The binder covers a surface made mostly of β-strands on an LSM domain-containing protein from Enterococcus cecorum. Acidic side chains, exposed tyrosines and hydrophobic residues share this face, and the adjoining loops carry several basic residues.

Target sequence: MAGLKLWNYLRENVEVIDTKGRIYRGYVYDFVDEVDNEEEDEINIDLINRKFGAPLEITLYESQIKSIRILK

The starting binder is an antibody Fv: VH: QVQLVQSGAEVKKPGASVKVSCKASGYTFTRRSINWVRQAPRQGLEWMGMIRRDDGAARYAQKFKDRVTMTRDTSTSTVYMELSSLRSEDTAVYYCARSADNPPGGNAFAYWGQGTLVTVSS VL: DIVMTQTPLSLSVTPGQPASISCRSSESLDEGGYLTFLYWYLHKPGQPPQLLIYLVSNRASGVPDRFSGSGSGTDFTLKISRVEAEDVGVYYCMQTAMYPFTFGGGTKVEIK

Binder residues carry H: or L: for the heavy or light chain, and target residues have no prefix. Numbering runs sequentially along each chain. All structures and outcomes here are computed, and none has been confirmed by experiment. Each trial is made on, and compared with, the best design so far, called the reference.

Problem: What does L:G33K do in CDR-L1?

Solution: It is predicted to be highly advantageous and joins the reference. The glycine has no consistent contact, and the lysine only grazes G21, R22 and I23. Elsewhere, H:R53 gains a salt bridge with D30 and L:Y34 moves from I23 to R22. The lysine's own contacts hardly explain so large a gain, which may be indirect.

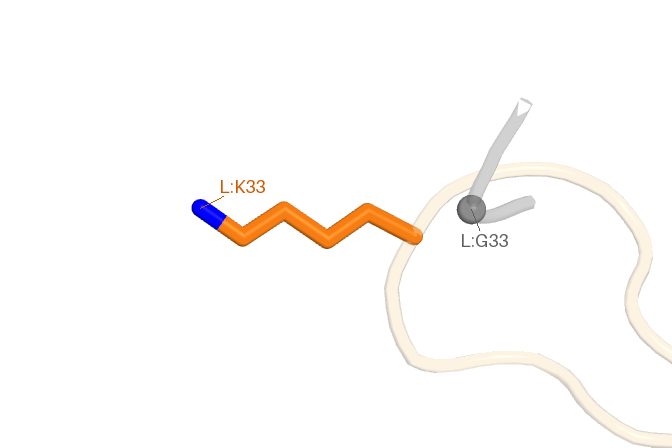
The change L:G33K is shown with the old residue in gray and the new in orange; target residues, blue in these close-ups, are too distant to appear here. These views use one predicted model apiece and draw its polar contacts as dashes; the description keeps to bonds found in a majority of the models.

Problem: How does H:D54L fare in CDR-H2?

Solution: This change is predicted to be very damaging. The aspartate rests against Y29, whereas the leucine variant cannot be placed reliably on the target. A polar residue may be needed beside H:R52 and H:R53, but there are no new contacts to judge from.

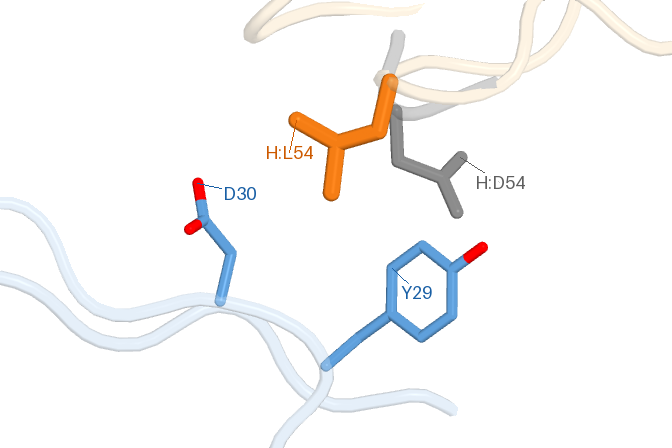
H:D54L is shown with target Y29 and D30.

Problem: What follows from L:T96G in CDR-L3?

Solution: Removing the side chain is predicted to be helpful, and the change is carried forward. Threonine and glycine both merely brush L56. H:N107 loses a hydrogen bond to the E57 backbone and L:Y99 leaves A54, so the contacts do not account for the benefit.

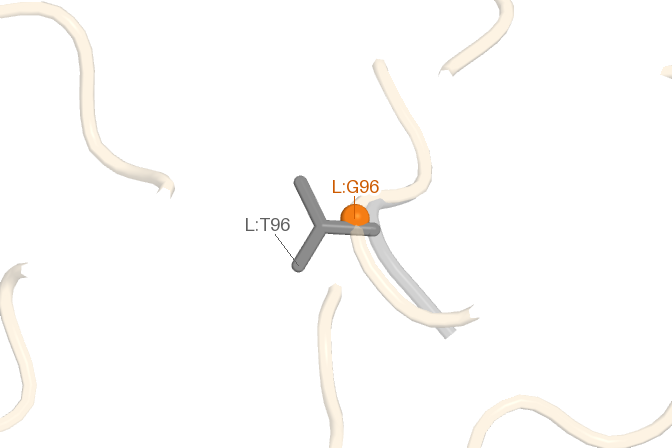
L:T96G is shown with no target residue near enough to draw.

Problem: What is the effect of H:R53L in CDR-H2?

Solution: Leucine is predicted to be harmful, so the arginine stays. H:R53 lies against D30 and N44 and forms a salt bridge with D30, while leucine finds no lasting partner. H:D54 also loses its contact with Y29. This polar, acidic spot probably suits a long, positive side chain.

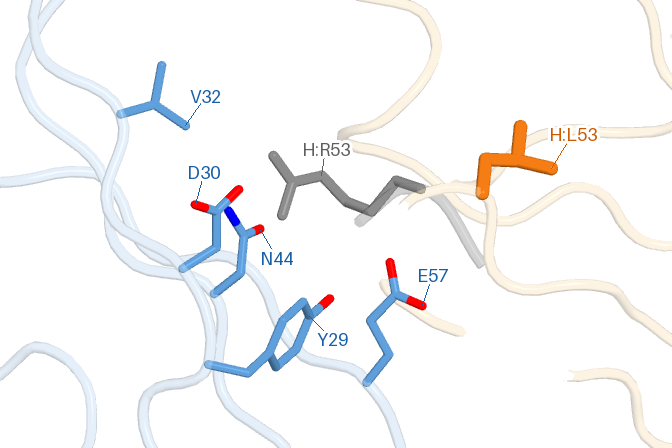
H:R53L appears among target Y29, D30, V32, N44 and E57.

Problem: What about the neighbouring change H:R52Q?

Solution: It is predicted to be damaging. The arginine sits against Y29 and pairs with D46, but glutamine only skims E57. The salt bridge from H:R53 to D30 goes too. A neutral amide seems unable to replace arginine's charge and reach.

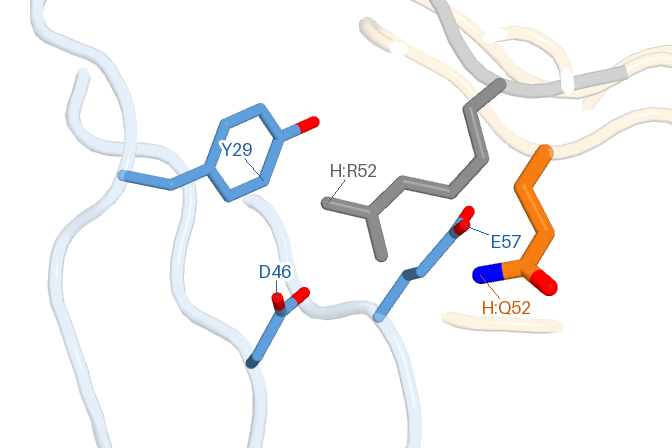
H:R52Q is shown with target Y29, D46 and E57.

Problem: How does L:L55V in CDR-L2 compare with the reference?

Solution: Valine is predicted to be very harmful. The leucine's faint contact with R22 disappears, as does a backbone hydrogen bond from H:D101 to Y61. So little direct contact suggests that leucine matters by supporting nearby binder loops.

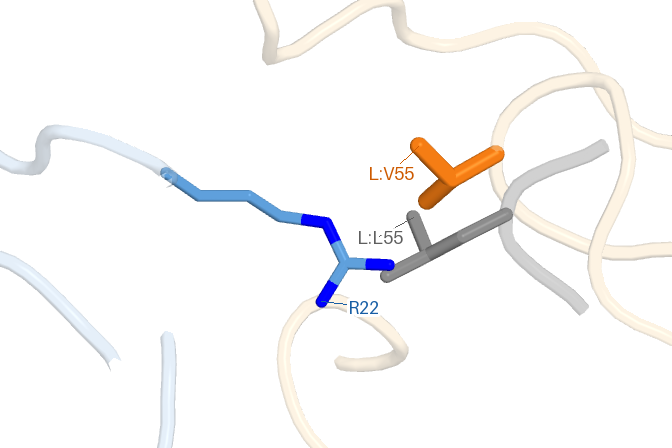
L:L55V appears beside target R22.

Problem: What happens when H:R52N and H:D54Q are combined in CDR-H2?

Solution: Together they are predicted to be damaging. Asparagine gives up the arginine's contacts with Y29 and D46 for a marginal one with E57, while glutamine stays against Y29 as the aspartate does. The pattern resembles H:R52Q, although the effects of these two changes cannot be separated.

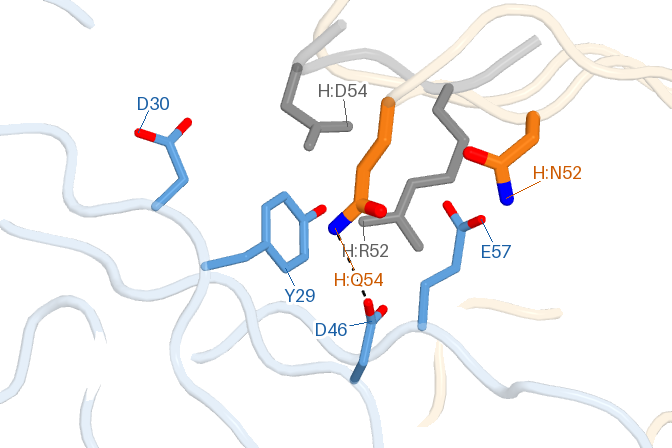
H:R52N and H:D54Q are shown with target Y29, D30, D46 and E57.

Problem: What does H:D54M do in the same loop?

Solution: Methionine is predicted to be severely damaging. It keeps the aspartate's contact with Y29 and also reaches D30, but H:R53 loses its salt bridge there, and H:R32 and H:D101 lose hydrogen bonds to Y61. Taken with H:D54L, this suggests that a hydrophobic side chain fits poorly in such charged surroundings.

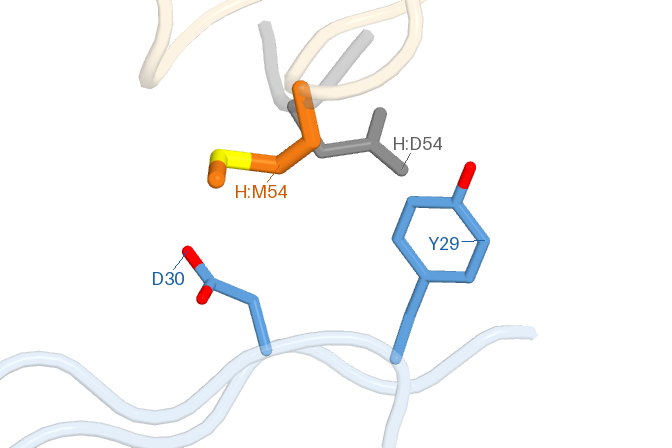
H:D54M appears next to target Y29 and D30.

Problem: How do H:M50K, at the start of CDR-H2, and H:P104Q, in CDR-H3, fare together?

Solution: The pair is predicted to be harmful. Lysine forms a salt bridge with E57, which methionine only grazes. Glutamine trades proline's packing against Y24 for hydrogen bonds to D18 and R22 and contact with Q64. These polar gains may fail to repay the cost of shedding water, loosening the loop or breaking the salt bridge between H:R53 and D30.

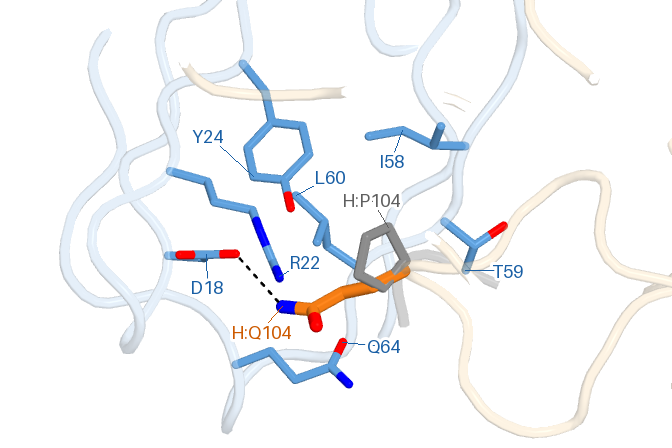
H:P104Q is shown with target residues including D18, R22, Y24 and Q64.

Problem: What comes of H:R52I in CDR-H2 with H:P103H in CDR-H3?

Solution: This combination is predicted to be very harmful. In the reference, the arginine engages Y29 and D46, and the proline nestles against T59, Y61 and Q64. The variant has no dependable modelled position. Lost charge and lost loop rigidity are both plausible causes.

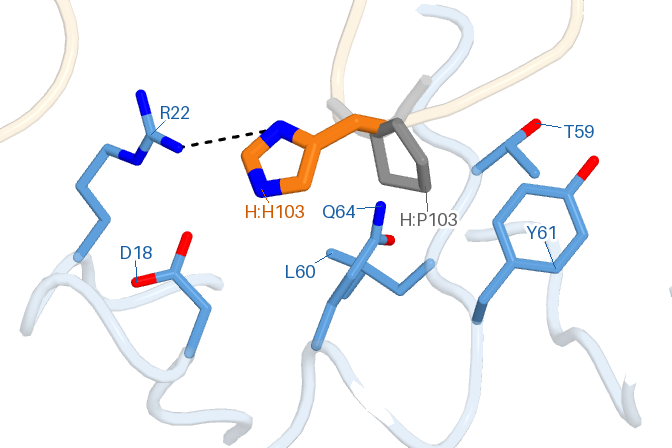
H:P103H appears with target residues including T59, Y61 and Q64.

Problem: What results from pairing H:R32Y in CDR-H1 with L:N58D in CDR-L2?

Solution: The pairing is predicted to be damaging. Aspartate turns the asparagine's light contacts with K20 and R22 into salt bridges. Tyrosine, however, loses the arginine's salt bridge with E42 and hydrogen bond to Y61, and only brushes the latter. Charge matching on the light chain apparently does not offset the losses elsewhere, though neither change is tested alone.

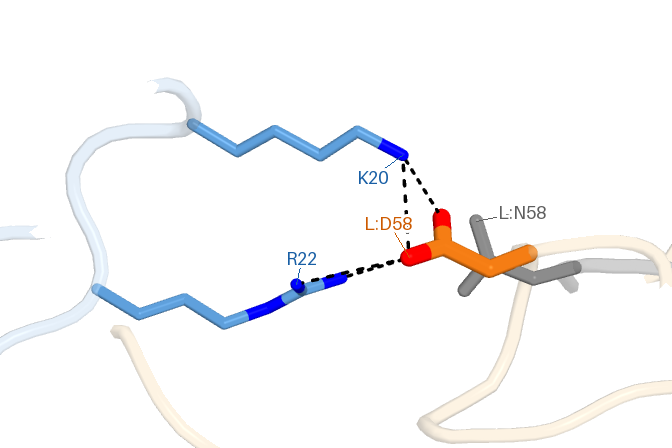
L:N58D is shown with target K20 and R22.

Problem: How does the design respond to L:L55Q in CDR-L2?

Solution: Glutamine is predicted to be highly damaging. Like valine, it loses the leucine's slight contact with R22, which seems too little to explain the outcome. With both a smaller and a more polar residue faring badly, leucine's shape and hydrophobicity may matter within the binder itself.

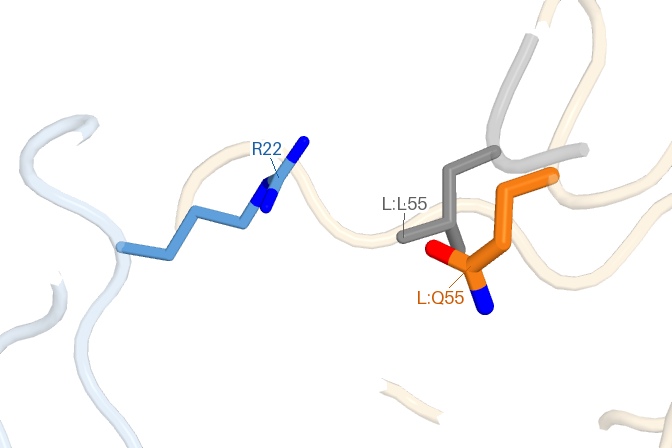
L:L55Q appears beside target R22.

Problem: What is the effect of L:L35W in CDR-L1?

Solution: It is predicted to be very harmful. Leucine lies against R22 and Y24, whereas tryptophan leaves R22 and spreads over Y24, L47, L56 and I58. The binder shifts, and the salt bridges from H:R32 to E42 and H:R53 to D30 break. The bulky ring probably gains its local packing at the heavy chain's expense.

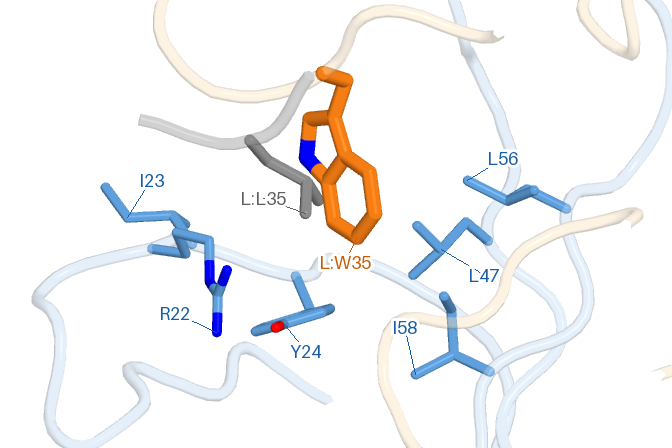
L:L35W is shown with target R22, I23, Y24, L47, L56 and I58.

Problem: What do H:R32K in CDR-H1 and H:R52N in CDR-H2 do together?

Solution: They are predicted to be severely damaging. The arginines they replace pair with E42 and D46, and the variant's placement is too uncertain to assign contacts. Lysine keeps the charge but lacks arginine's broad hydrogen-bonding group, which may compound the loss at H:52.

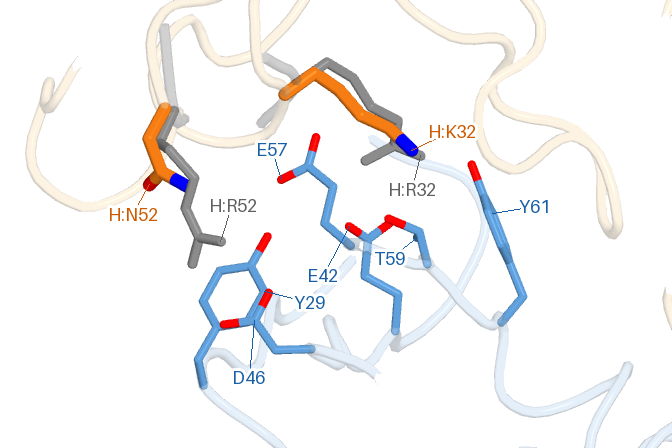
H:R32K and H:R52N are laid onto the reference pose, with target residues including Y29, E42, D46 and Y61.

Problem: How does H:R32S fare alone in CDR-H1?

Solution: Serine is predicted to be very damaging. It makes no persistent contact, so the salt bridge with E42 and the hydrogen bond to Y61 vanish, and H:R53 also loses its pairing with D30. This single change points to a need for arginine's length and charge.

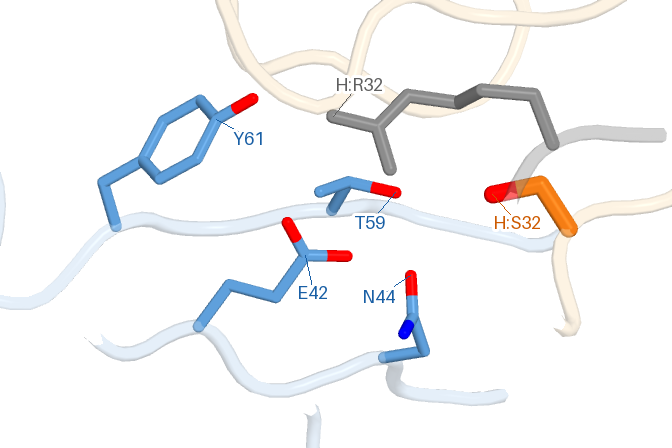
H:R32S appears with target E42, N44, T59 and Y61.

Problem: What happens with L:Y34L and L:L35P, side by side in CDR-L1?

Solution: The pair is predicted to be advantageous, and both enter the reference. Where tyrosine lies against G21 and R22, the new leucine meets Y24 and L47, a good hydrophobic match. Proline preserves the contacts with R22 and Y24. Nearby, L:D30 and L:E31 gain hydrogen bonds with K51, although L:E27 leaves F52. The loop seems to settle into a better fit, for which neither change can take sole credit.

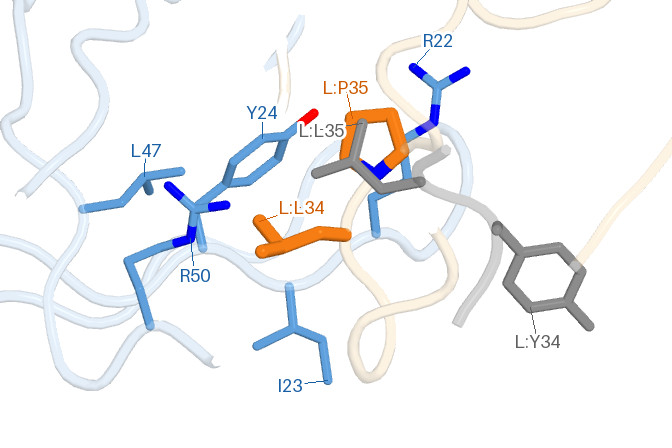
L:Y34L and L:L35P are shown with target R22, I23, Y24, L47 and R50, the old binder laid onto the new pose.

Problem: What follows from H:R32N in CDR-H1 with L:P35Q in CDR-L1?

Solution: These changes are predicted to be very harmful, and the reference stands. They remove the arginine that bonds to E42 and Y61 and the proline that rests on R22 and Y24. No trustworthy arrangement of the complex emerges. The outcome is consistent with H:R32S, but the glutamine's share is unknown.

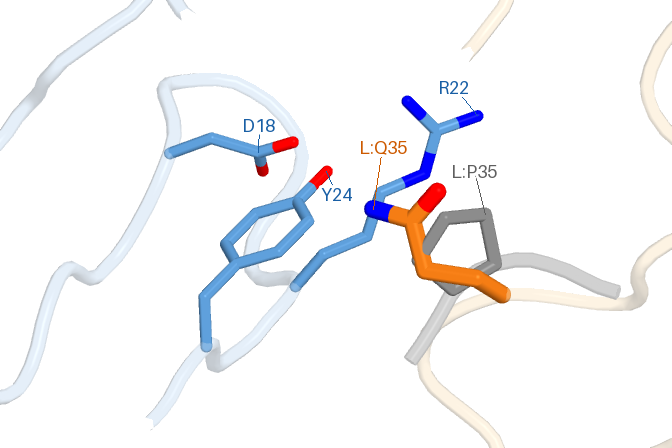
L:P35Q is laid onto the reference pose, with target D18, R22 and Y24.

The best design of the series carries L:G33K, L:Y34L, L:L35P and L:T96G, which together are predicted to be highly advantageous over the start.

Its sequence: VH: QVQLVQSGAEVKKPGASVKVSCKASGYTFTRRSINWVRQAPRQGLEWMGMIRRDDGAARYAQKFKDRVTMTRDTSTSTVYMELSSLRSEDTAVYYCARSADNPPGGNAFAYWGQGTLVTVSS VL: DIVMTQTPLSLSVTPGQPASISCRSSESLDEGKLPTFLYWYLHKPGQPPQLLIYLVSNRASGVPDRFSGSGSGTDFTLKISRVEAEDVGVYYCMQGAMYPFTFGGGTKVEIK

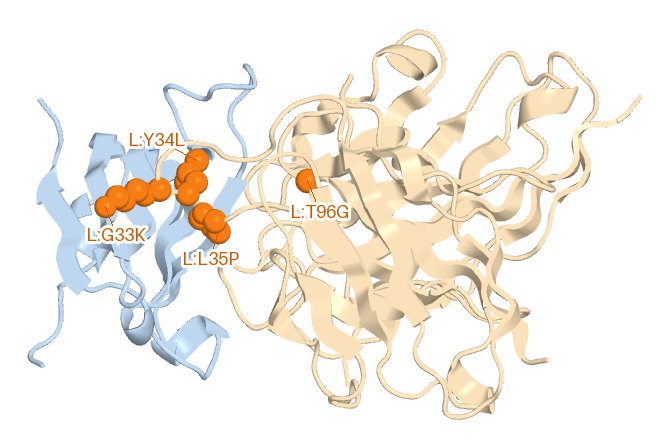
The whole final complex is shown with the target in pale blue, the binder in pale orange and the side chains that differ from the start as orange spheres.

Against this target, the predictions favor arginines facing the acidic strand residues: H:R32 at E42 and Y61, H:R52 at D46 and Y29, and H:R53 at D30. Every variant that replaces one of them ranks lower. In the final model, H:R31 adds salt bridges with E39 and E42, and H:S33 hydrogen-bonds to E57.

On the hydrophobic patch around Y24 and L47, they favor compact nonpolar side chains, supplied by L:L34, L:P35 and H:P104. L:F37 covers L56 and I58, L:A97 and L:M98 meet F52, and the acidic L:E31 engages the loop bearing R50 and K51. Lysine at L:33, which ends up against I23, leucine at L:55 and glycine at L:96 are also preferred, for reasons their direct contacts leave unclear.

The predictions argue against hydrophobic replacements for H:D54, a bulky ring at L:35, and new contacts that come at the cost of the heavy chain's existing salt bridges.